The target is a polymerase nucleotidyl transferase domain-containing protein from Chloroflexota, and the sequence used may be one domain of it. Enzymes of this family transfer nucleotides, typically with the help of acidic residues that hold metal ions.

Target sequence: MATSNPSRVKIKIPKKELIALCRRYQVQKLALFGSVLGNNFSADSDVDVLVSFLPNARIGLLTFSRLQRELAELFHRPVDLVPMDGLKPLIRDSVLADIEEIYAA

The site has two characters. One part is acidic, with D46, D48 and D80 close to F33 and G34. The other is largely nonpolar, formed by I59, L61 and F64, by V82 and P83, and by the stretch from G86 to I91.

The binder is a nanobody, a single antibody domain that reaches its target mainly through three loops, CDR1, CDR2 and CDR3. Residues are numbered sequentially along each chain, not by an antibody scheme.

Starting binder: EVQLVESGGGLVQAGGSLRLFCAASGFIFINFISAWLRQAPGKRREWVALITLRGRQFYADSVKDRFTISRDNAKNTVSLQMNSLKPEDTAIYFCARLIFVDDFLWGQGTQVTVSS

The predicted pose of the binder on its target:
Amino acid sequence: MATSNPSRVKIKIPKKELIALCRRYQVQKLALFGSVLGNNFSADSDVDVLVSFLPNARIGLLTFSRLQRELAELFHRPVDLVPMDGLKPLIRDSVLADIEEIYAA
Amino acid sequence: EVQLVESGGGLVQAGGSLRLFCAASGFIFINFISAWLRQAPGKRREWVALITLRGRQFYADSVKDRFTISRDNAKNTVSLQMNSLKPEDTAIYFCARLIFVDDFLWGQGTQVTVSS
């Protein structure tokens, strides 16, 4: 489920539209990271997003790119989408560990 | 079969610079997520830098402002410019590329040795 917009998140999260999009793309979790959570976020900043998908979802480059574009439309900003399913053991103790979850199935 | 090949490693004095390259062999490979990792003797492999599909760059705190990841889609290469090198940067450096959302292709690694 989409969560409330915590104070450190520098963009508005349109919850109803986000839920519908995430269900359509079999998203398990979405989280924000990077400048959108910090003081360096500006009008020109991209929104950095981590994503995981439900078990058995088969997400290739074309579908991944489409989700990235639709998220950019939803947030009215360019989105950098990063999948974390294969990366978790390697990066969970890294700079990408400071995240703000905005959707969970 | 696509393979990743790292190059550009070597011996350098502290304060020096090196540039690593990661090329895909076999055919043009569209690279949507790439990373550099490193493993020092007796330590776990650690993440160093990542470049996203749209070209956003992220760095481990230990290398921030000293290392720069970049990508040349025309040449199907990813590089890591390493400046102001320190002895603690000594490691085998690996490139990795995301093939699917949960599947990475790994290179064999290139040795970087920084002497004082």
């Amino acid at each position: 489920m989409a969560t409330s917009n915590p104070s450190r998140v520098k963009i508005k999260i349109p919850k109803k539209e986000l839920i519908a999009l995430c269900r359509r793309y079999q998203v398990q979790k979405l989280a924000l990271f990077g400048s959108v959570l910090g003081n360096n976020f500006s009008a020109d900043s991209d929104v950095d997003v981590l994503v995981s998908f439900l078990p058995n979802a088969r997400i290739g480059l074309l579908t991944f790119s489409r989700l990235q574009r639709e998220l950019a439309e939803l947030f009215h900003r360019p989105v950098d989408l990063v999948p974390m399913d294969g990366l978790k053991p390697l990066i969970r103790d890294s700079v990408l560990a400071d995240i703000e979850e905005i959707y969970a199935a | 079969e696509v393979q990743l090949v790292e190059s550009g490693g070597g011996l350098v004095q502290a304060g020096g610079s090196l540039r690593l390259f990661c090329a895909a062999s076999g055919f043009i490979f569209i690279n949507f997520i790439s990373a550099w990792l490193r493993q020092a003797p007796g330590k776990r492999r650690e993440w160093v830098a990542l470049i996203t599909l749209r070209g956003r760059q992220f760095y481990a705190d230990s290398v921030k402002d000293r290392f720069t990841i970049s990508r040349d889609n025309a040449k199907n290469t990813v590089s890591l410019q390493m400046n102001s090198l320190k002895p603690e940067d000594t490691a085998i450096y690996f490139c990795a590329r995301l093939i699917f959302v949960d599947d990475f292709l790994w290179g064999q690694g290139t040795q970087v040795t920084v002497s004082s």

In the starting model, R54 and R56 of CDR2 formed salt bridges with the acidic part, R54 with D46 and D80, and R56 with D48. L98, V101 and F104 of CDR3 covered nonpolar surface, and framework residues L37, W47 and W106 lay near L90, I91 and S94. Structures and outcomes here are all computed: each result is a predicted change in binding, and none was measured.

Each variant below was built on the current lead, the best design up to that point.

### Variant 1: F58Y and V101L

F58, in CDR2, lay against the target's F33 and D48. V101, in CDR3, sat among I59, F64 and P83. The replacements were tyrosine and leucine. With F58Y and V101L in place, predicted binding rose, and both were carried forward. Y58 kept its old contacts, reached L96 and formed a hydrogen bond to D48. L101 added F53 to its neighbors, and its backbone bonded to that of G86. A likely reason is that tyrosine kept the aromatic ring while adding a polar group near an aspartate, and that leucine filled more of a nonpolar pocket. The pair does not show which mattered more.

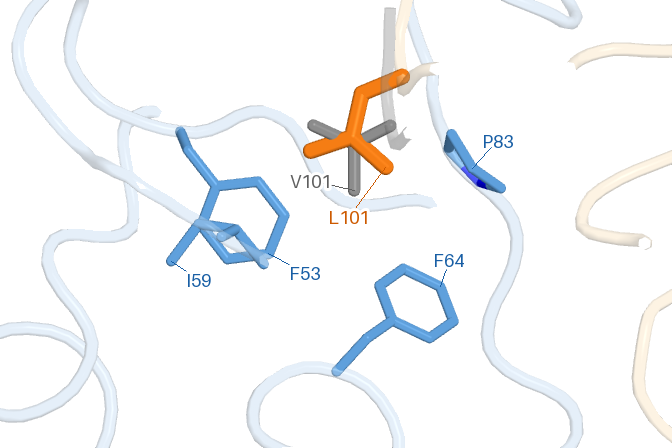
V101L in close-up, with the old side chain in gray, the new one in orange and target residues F53, I59, F64 and P83 in blue. These views use one predicted model apiece and draw its polar contacts as dashes; the discussion ignores those that don't recur across predictions.

### Variant 2: R54A and R56Q

Both arginines of CDR2 were replaced. R54 formed a salt bridge with D46, lay against Q68 and D80, and bonded to the backbone of V79. R56 formed a salt bridge with D48 and touched D80. The binder carrying R54A and R56Q was predicted to underperform the current lead in binding the target, so both arginines stayed. Neither new residue was placed reliably by the model. Alanine has no charge to offer D46, which probably contributed, though the share owed to R56Q is unknown.

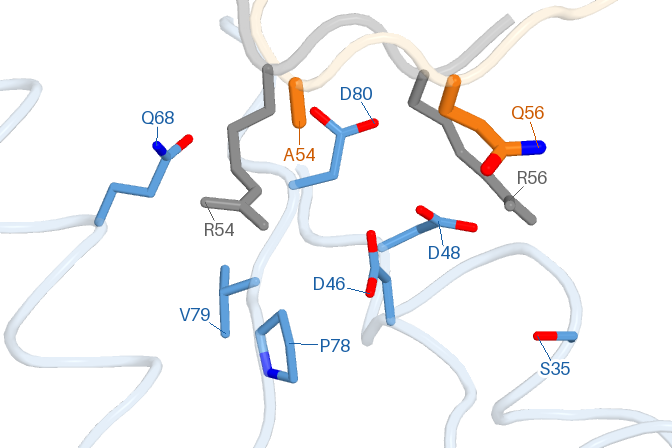
R54A and R56Q in close-up, with target residues S35, D46, D48, Q68, P78, V79 and D80.

### Variant 3: I33V and L101T

I33, in CDR1, touched V82, P83 and L87. L101 sat in its pocket of F53, I59, F64 and P83, with its backbone bonded to G86. Carrying I33V and L101T, the binder was probably a weaker one than the current lead, according to the prediction, and the lead was unchanged. V33 kept only L87. T101 retained every listed contact of L101, so a contact list alone does not explain the result. Valine is smaller than isoleucine, and threonine is smaller and more polar than leucine, so poorer nonpolar filling is a reasonable inference.

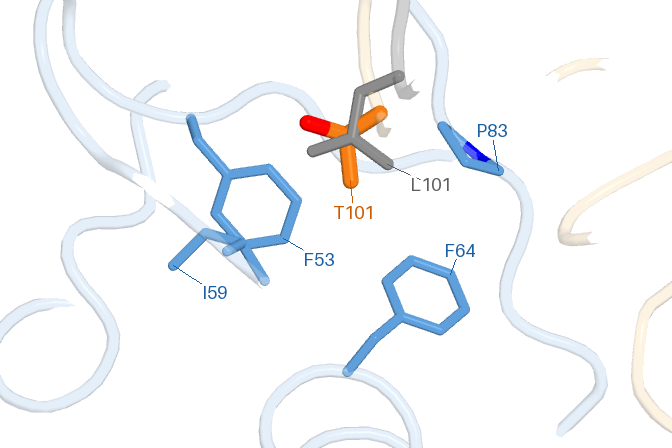
L101T in close-up, with target residues F53, I59, F64 and P83.

### Variant 4: T52H and R54Q

T52, in CDR2, formed a hydrogen bond to D80 and also touched V82. Its neighbor R54 held the salt bridge with D46. With T52H and R54Q in place, predicted binding fell by a large margin, and neither was kept. The model gave no dependable position for either new side chain. Glutamine is polar but neutral, so it could not replace the salt bridge with D46. That may explain part of the loss, but the effect of the histidine cannot be separated from it.

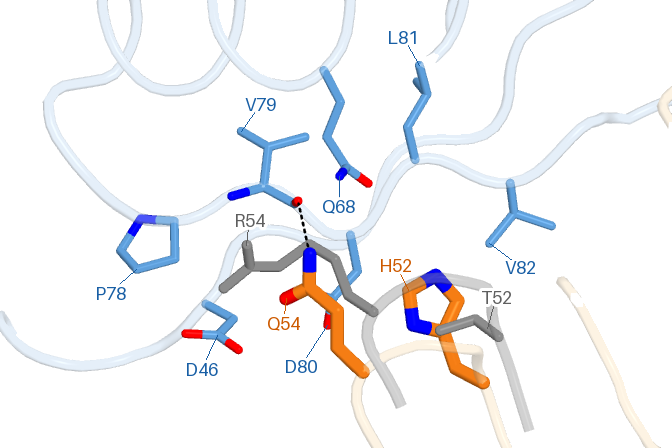
T52H and R54Q in close-up, with target residues D46, Q68, P78, V79, D80, L81 and V82.

### Variant 5: T52L, L53G and R56S

This variant changed three CDR2 positions. T52 had its hydrogen bond to D80, L53 lay on L61 and F64, and R56 formed its salt bridge with D48. The binder carrying T52L, L53G and R56S was predicted to outperform the current lead in binding the target, and all three were carried forward. L52 now lay against F33, D48, D80 and V82, while the backbone of G53 bonded to D80. S56 gave up the salt bridge but kept a hydrogen bond to D48. Leucine's nonpolar side chain suits F33 and V82, a plausible source of the gain, although three changes came together. Nearby, R54 gained a backbone bond to D80, and F32 of CDR1 lost its contacts with L61 and P83.

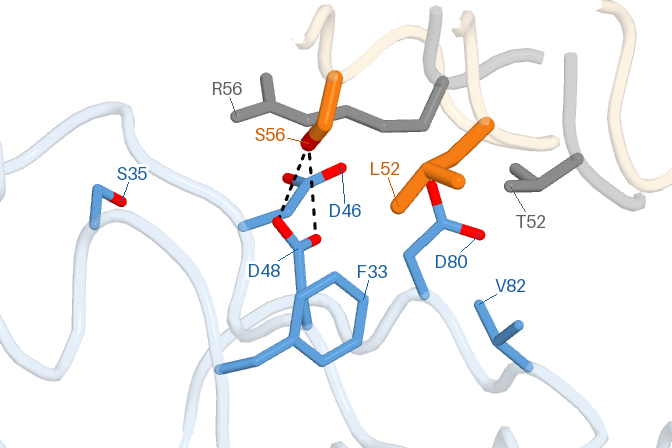
T52L and R56S in close-up, with target residues F33, S35, D46, D48, D80 and V82.

### Variant 6: I33Y and L101I

In the new lead, I33 touched V82, and L101 lay on F64 and P83 with its backbone bonded to G86. Carrying I33Y and L101I, the binder was probably weaker than the current lead, by prediction, and it was set aside. Y33 actually gained contacts, reaching L87 and I91 and bonding to the backbone of G86. I101 regained I59 but lost the backbone bond to G86. Isoleucine is as nonpolar as leucine but differently branched, so its shape may have suited this spot less well. The two effects were not isolated.

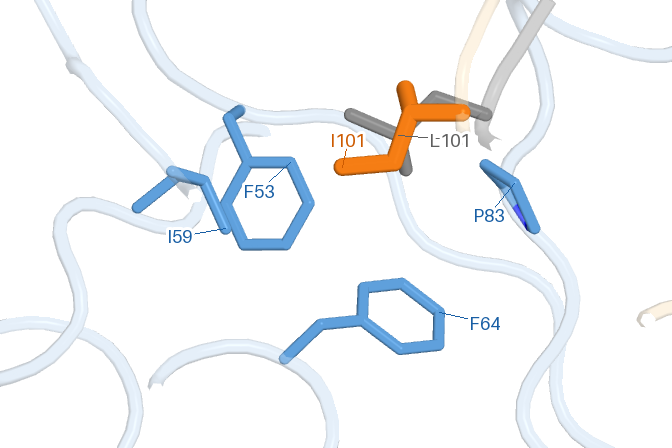
L101I in close-up, with target residues F53, I59, F64 and P83.

### Variant 7: G55A and F104L

G55, in CDR2, made only slight contact with D80. F104, in CDR3, covered G86, P89 and L90. With G55A and F104L in place, predicted binding stayed level, and the lead was left as it was. A55 remained at the edge of D80. L104 kept only L90, while W47 picked up V95. Leucine is smaller than phenylalanine but still nonpolar, which probably let it serve beside L90.

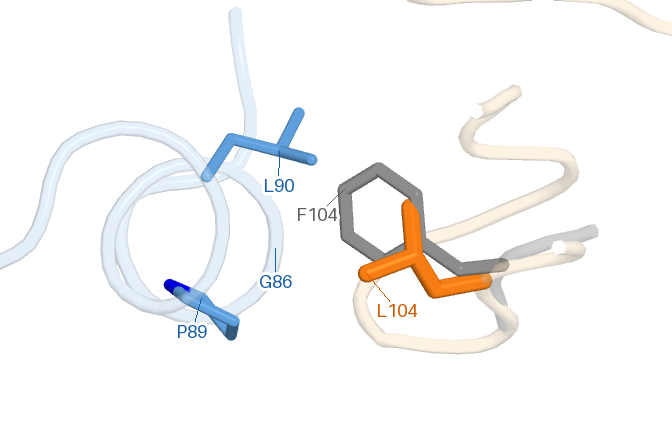
F104L in close-up, with target residues G86, P89 and L90.

### Variant 8: D102P and F104G

D102, in CDR3, grazed G86, and F104 again covered G86, P89 and L90. The binder carrying D102P and F104G was predicted to underperform the current lead by a wide margin, and it was not kept. P102 only brushed K88, and G104 had no lasting contact with the target. The disturbance spread along the loop: L98 lost P83 and G86, and L101 lost F64. Glycine has no side chain with which to cover nonpolar surface, a likely part of the loss, though the proline may have contributed.

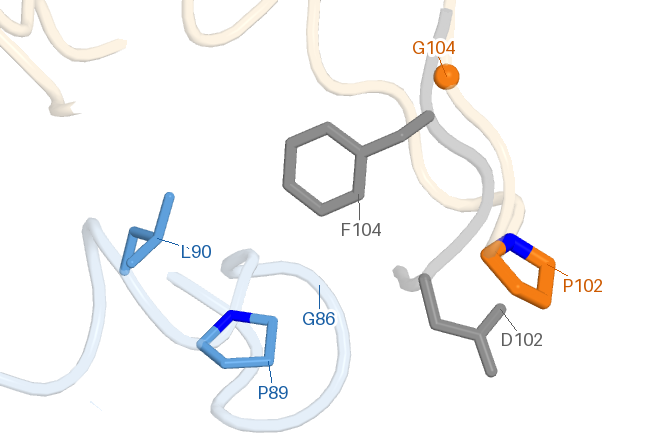
D102P and F104G in close-up, with target residues G86, P89 and L90.

### Variant 9: L50I and R54I

L50, at the start of CDR2, lay on L87 and I91. R54 touched D46, P78 and D80, with a salt bridge to D46 and a backbone bond to D80. Carrying L50I and R54I, the binder was predicted to be probably far weaker than the current lead, which stayed in place. Neither isoleucine had a position that could be trusted. An uncharged side chain at 54 cannot form a salt bridge with D46, which likely hurt. What L50I did remains open.

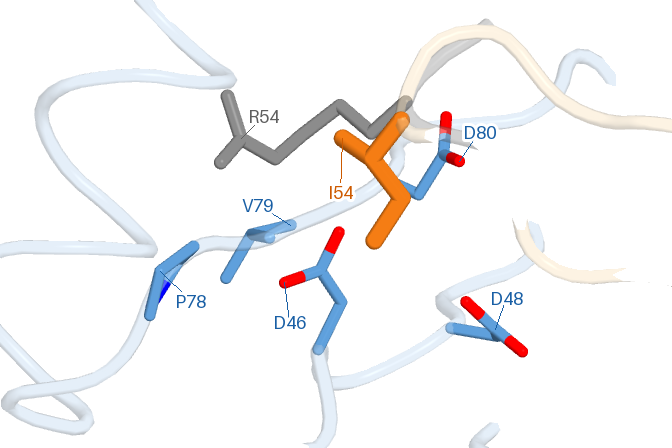
R54I laid onto the earlier design's pose, with target residues D46, D48, P78, V79 and D80.

### Variant 10: S56N and D102E

S56 formed a hydrogen bond to D48, and D102 sat at the edge of G86. With S56N and D102E in place, predicted binding stayed level, and neither was adopted. N56 kept the hydrogen bond to D48 and touched that residue more fully. E102 just reached D85 as well as G86. Both replacements preserved the character of the original, one polar and one acidic, which may be why little changed.

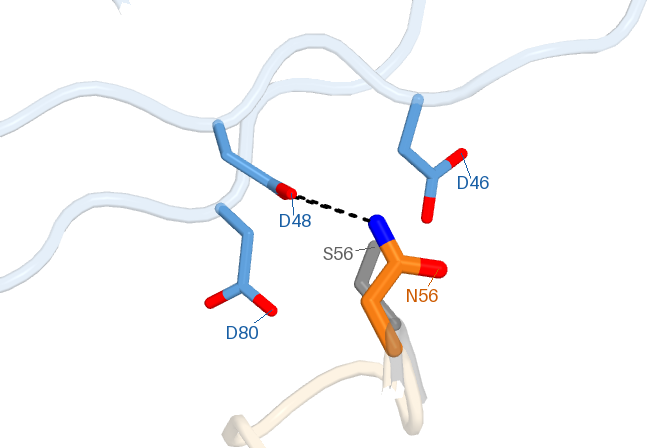
S56N in close-up, with target residues D46, D48 and D80.

### Variant 11: I33Y, L98I and F100L

I33 touched V82. In CDR3, L98 lay on P83 and G86, and F100 covered G60, L61 and F64. The binder carrying I33Y, L98I and F100L was predicted to underperform the current lead in binding the target, and all three were dropped. Y33 again reached L87 and I91, but I98 lost P83 and L100 kept only L61. The smaller leucine probably covered less of the surface than the phenylalanine had, though the three changes cannot be told apart.

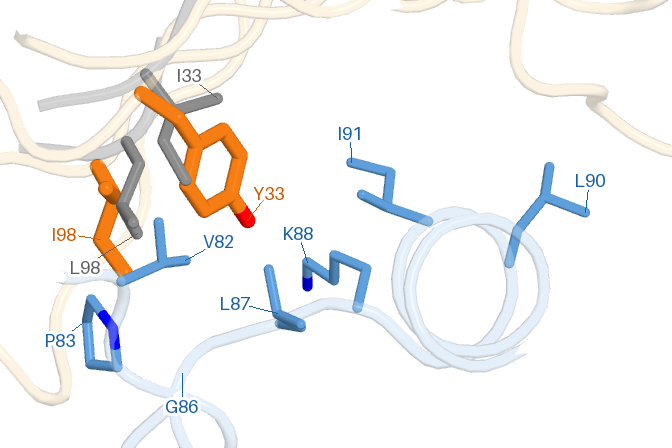
I33Y and L98I in close-up, with target residues V82, P83, G86, L87, K88, L90 and I91.

### Variant 12: R54K and L101I

R54 held its salt bridge with D46 and its backbone bond to D80. L101 lay on F64 and P83, with its backbone bonded to G86. Carrying R54K and L101I, the binder was probably weaker than the current lead, by prediction, so both original residues remained. K54 kept the backbone bond to D80 but showed no salt bridge with D46. I101 touched F53, I59 and P83, without the bond to G86. Lysine keeps the positive charge, so charge alone does not seem to be enough at 54, although L101I may account for some of the loss.

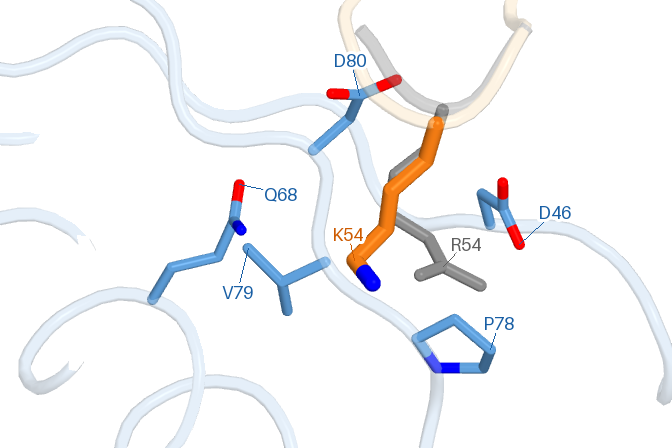
R54K in close-up, with target residues D46, Q68, P78, V79 and D80.

### Variant 13: L98K and F104L

L98 lay on P83 and G86, and F104 on G86, P89 and L90. With L98K and F104L in place, predicted binding stayed level, and the lead did not change. K98 kept both contacts of L98 and added a salt bridge with D85. L104 held P89 and L90. Lysine's positive charge beside an aspartate may have made up for the loss of a nonpolar side chain. Elsewhere, F100 lost G60 and L61.

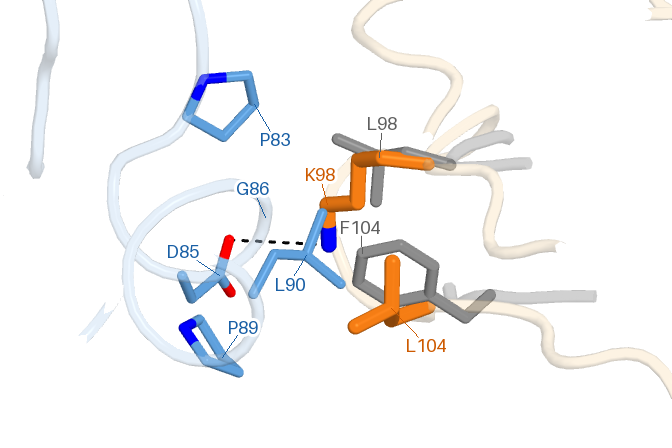
L98K and F104L in close-up, with target residues P83, D85, G86, P89 and L90.

### Variant 14: F32N, A35E and S56G

F32 had no lasting contact with the target in the current lead. A35, also in CDR1, just met L90, and S56 had its hydrogen bond to D48. The binder carrying F32N, A35E and S56G was predicted to underperform the current lead by a wide margin, and none was kept. N32 still made no lasting contact, E35 lay against I91, and G56 lost D48. W106 also came away from L90. A negative charge placed beside nonpolar I91 is a likely problem, but the missing hydrogen bond at 56 may matter too.

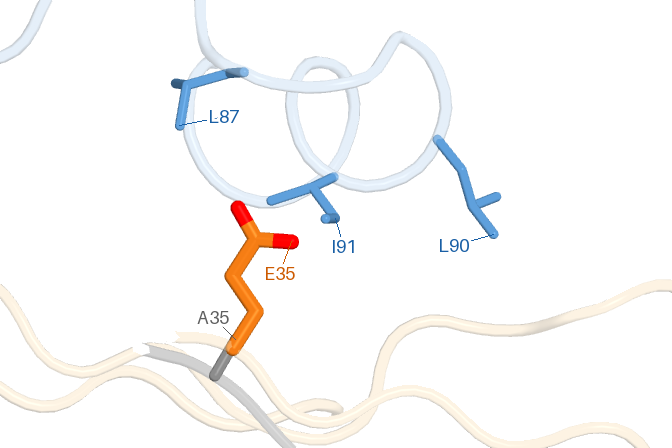
A35E in close-up, with target residues L87, L90 and I91.

### Variant 15: L52N, D102L and F104H

L52 lay on F33, D48, D80 and V82. D102 skirted G86, and F104 covered G86, P89 and L90. Carrying L52N, D102L and F104H, the binder was predicted to be probably far weaker than the current lead, which was retained. None of the three new side chains could be placed with confidence. Asparagine is too polar to replace leucine well beside F33 and V82, a reasonable partial explanation. The other two changes remain entangled with it.

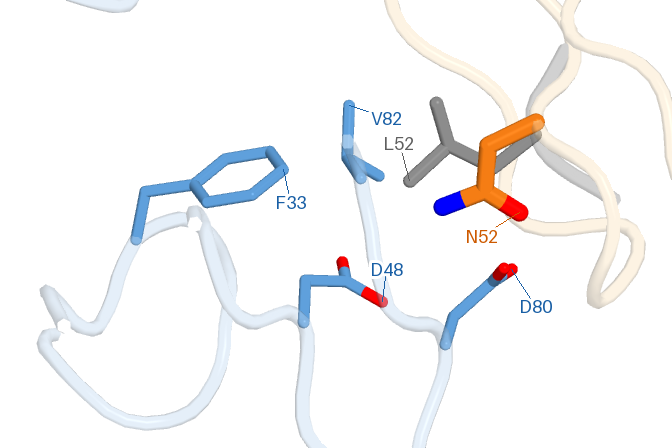
L52N laid onto the earlier design's pose, with target residues F33, D48, D80 and V82.

### Variant 16: L50R and S56I

L50 lay on nonpolar L87 and I91, while S56 formed its hydrogen bond to D48. With L50R and S56I in place, predicted binding fell steeply, and both were rejected. The model offered no reliable position for either. The pair put a charge where the surface is nonpolar and a nonpolar side chain where D48 had a polar partner. That mismatch is the probable reason, without saying which half cost more.

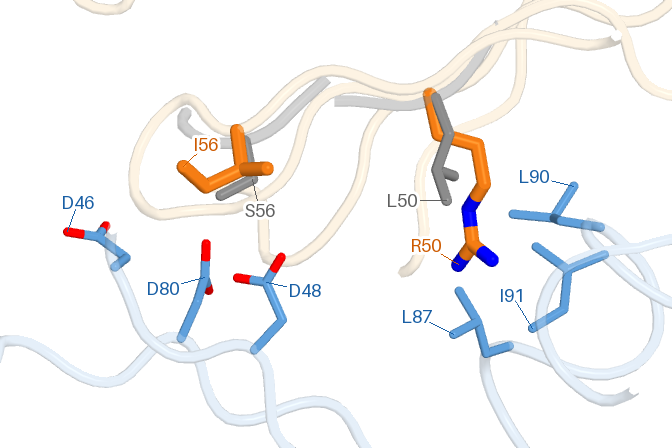
L50R and S56I laid onto the earlier design's pose, with target residues D46, D48, D80, L87, L90 and I91.

### Variant 17: S56H and L98F

S56 again had D48 as its partner, and L98 lay on P83 and G86. The binder carrying S56H and L98F was predicted to underperform the current lead by a wide margin, so serine and leucine stayed. Neither new side chain had a trustworthy position, and the contacts therefore do not explain the fall. Both replacements are bulkier than the originals, but the model does not show whether that was the cause.

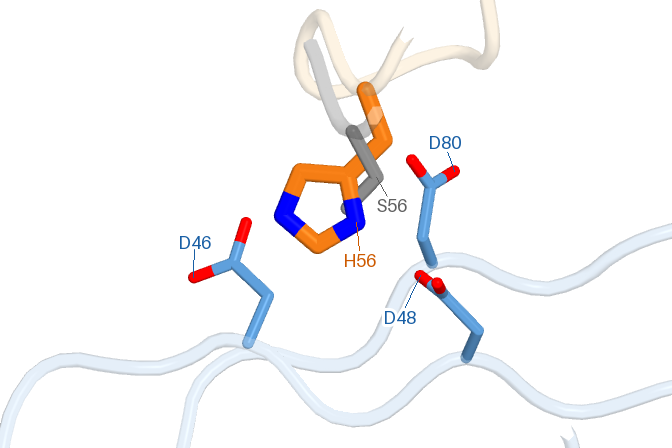
S56H in close-up, with target residues D46, D48 and D80.

### Variant 18: L52H and L98V

L52 lay across F33, D48, D80 and V82, and L98 on P83 and G86. Carrying L52H and L98V, the binder was predicted to be probably far weaker than the current lead, and neither was carried forward. Once more, the new side chains had no dependable placement. Histidine is more polar than leucine and so probably suits F33 and V82 less well. Valine is also shorter than the leucine it replaced at 98, so the blame cannot be assigned.

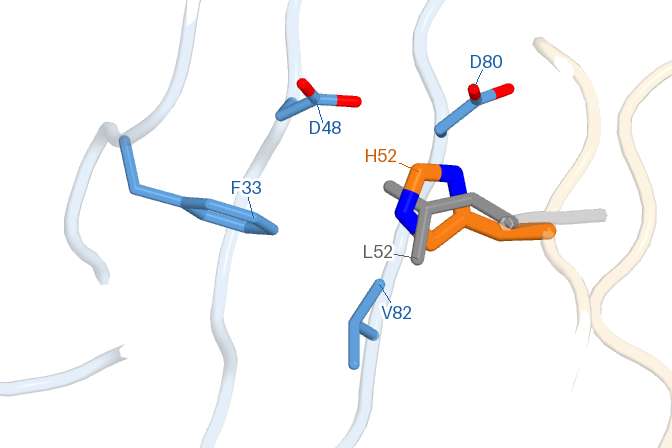
L52H in close-up, with target residues F33, D48, D80 and V82.

### Variant 19: F32P and F104L

F32 had no lasting contact with the target, and F104 covered G86, P89 and L90. With F32P and F104L in place, predicted binding rose, and both were carried forward. P32 likewise made no lasting contact, while L104 kept P89 and L90 but not G86. These contacts do not explain the gain. F104L had left predictions level in two other pairings, so P32 may have helped, but it was never tested alone.

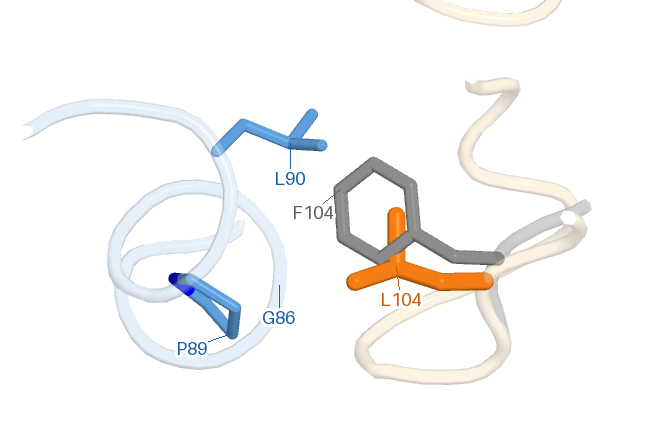
F104L in close-up, with target residues G86, P89 and L90.

### The resulting design

The last lead was the best of the run. It combined F32P, T52L, L53G, R56S, F58Y, V101L and F104L, and was predicted to bind far better than the starting binder. Confidence in its modelled interface was only moderate.

Final binder: EVQLVESGGGLVQAGGSLRLFCAASGFIFINPISAWLRQAPGKRREWVALILGRGSQYYADSVKDRFTISRDNAKNTVSLQMNSLKPEDTAIYFCARLIFLDDLLWGQGTQVTVSS

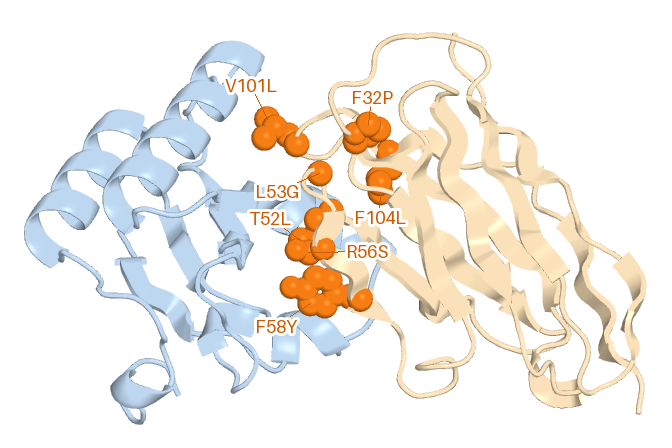
The whole final complex, with the target in pale blue, the binder in pale orange and the side chains that differ from the start as orange spheres.

### What this target wants from a binder

The predictions favor a CDR2 that meets the acidic part with a few well-placed groups. Arginine at 54 is the clearest: alanine, glutamine, isoleucine and lysine all came with predicted losses, though always alongside another change. At 56, a small polar side chain that can bond to D48 looks best. Serine was in the best design and asparagine left the prediction level, whereas glycine, isoleucine and histidine appeared only in much weaker variants. Tyrosine at 58 also bonded to D48, and its arrival coincided with a gain.

Between these polar contacts, position 52 favors leucine against F33 and V82; histidine and asparagine are best avoided there. Position 50 faces L87 and I91, and neither isoleucine nor arginine was tolerated in the pairs tested. Position 35, close to L90, is a poor place for a negative charge.

In CDR3, leucine at 101 is favored over threonine and isoleucine. Phenylalanine at 100 covers I59, G60, L61 and F64, and the one variant that shortened it was weaker. Position 104 needs a nonpolar side chain for P89 and L90: leucine served well, while glycine and histidine came with large losses. Position 98 favors leucine, with lysine a possible alternative near D85. Isoleucine at 33 was never improved upon by valine or tyrosine, even when tyrosine gained contacts. That is a useful caution: more contacts did not always mean stronger predicted binding, and because every variant combined changes, these preferences remain inferences to test one at a time.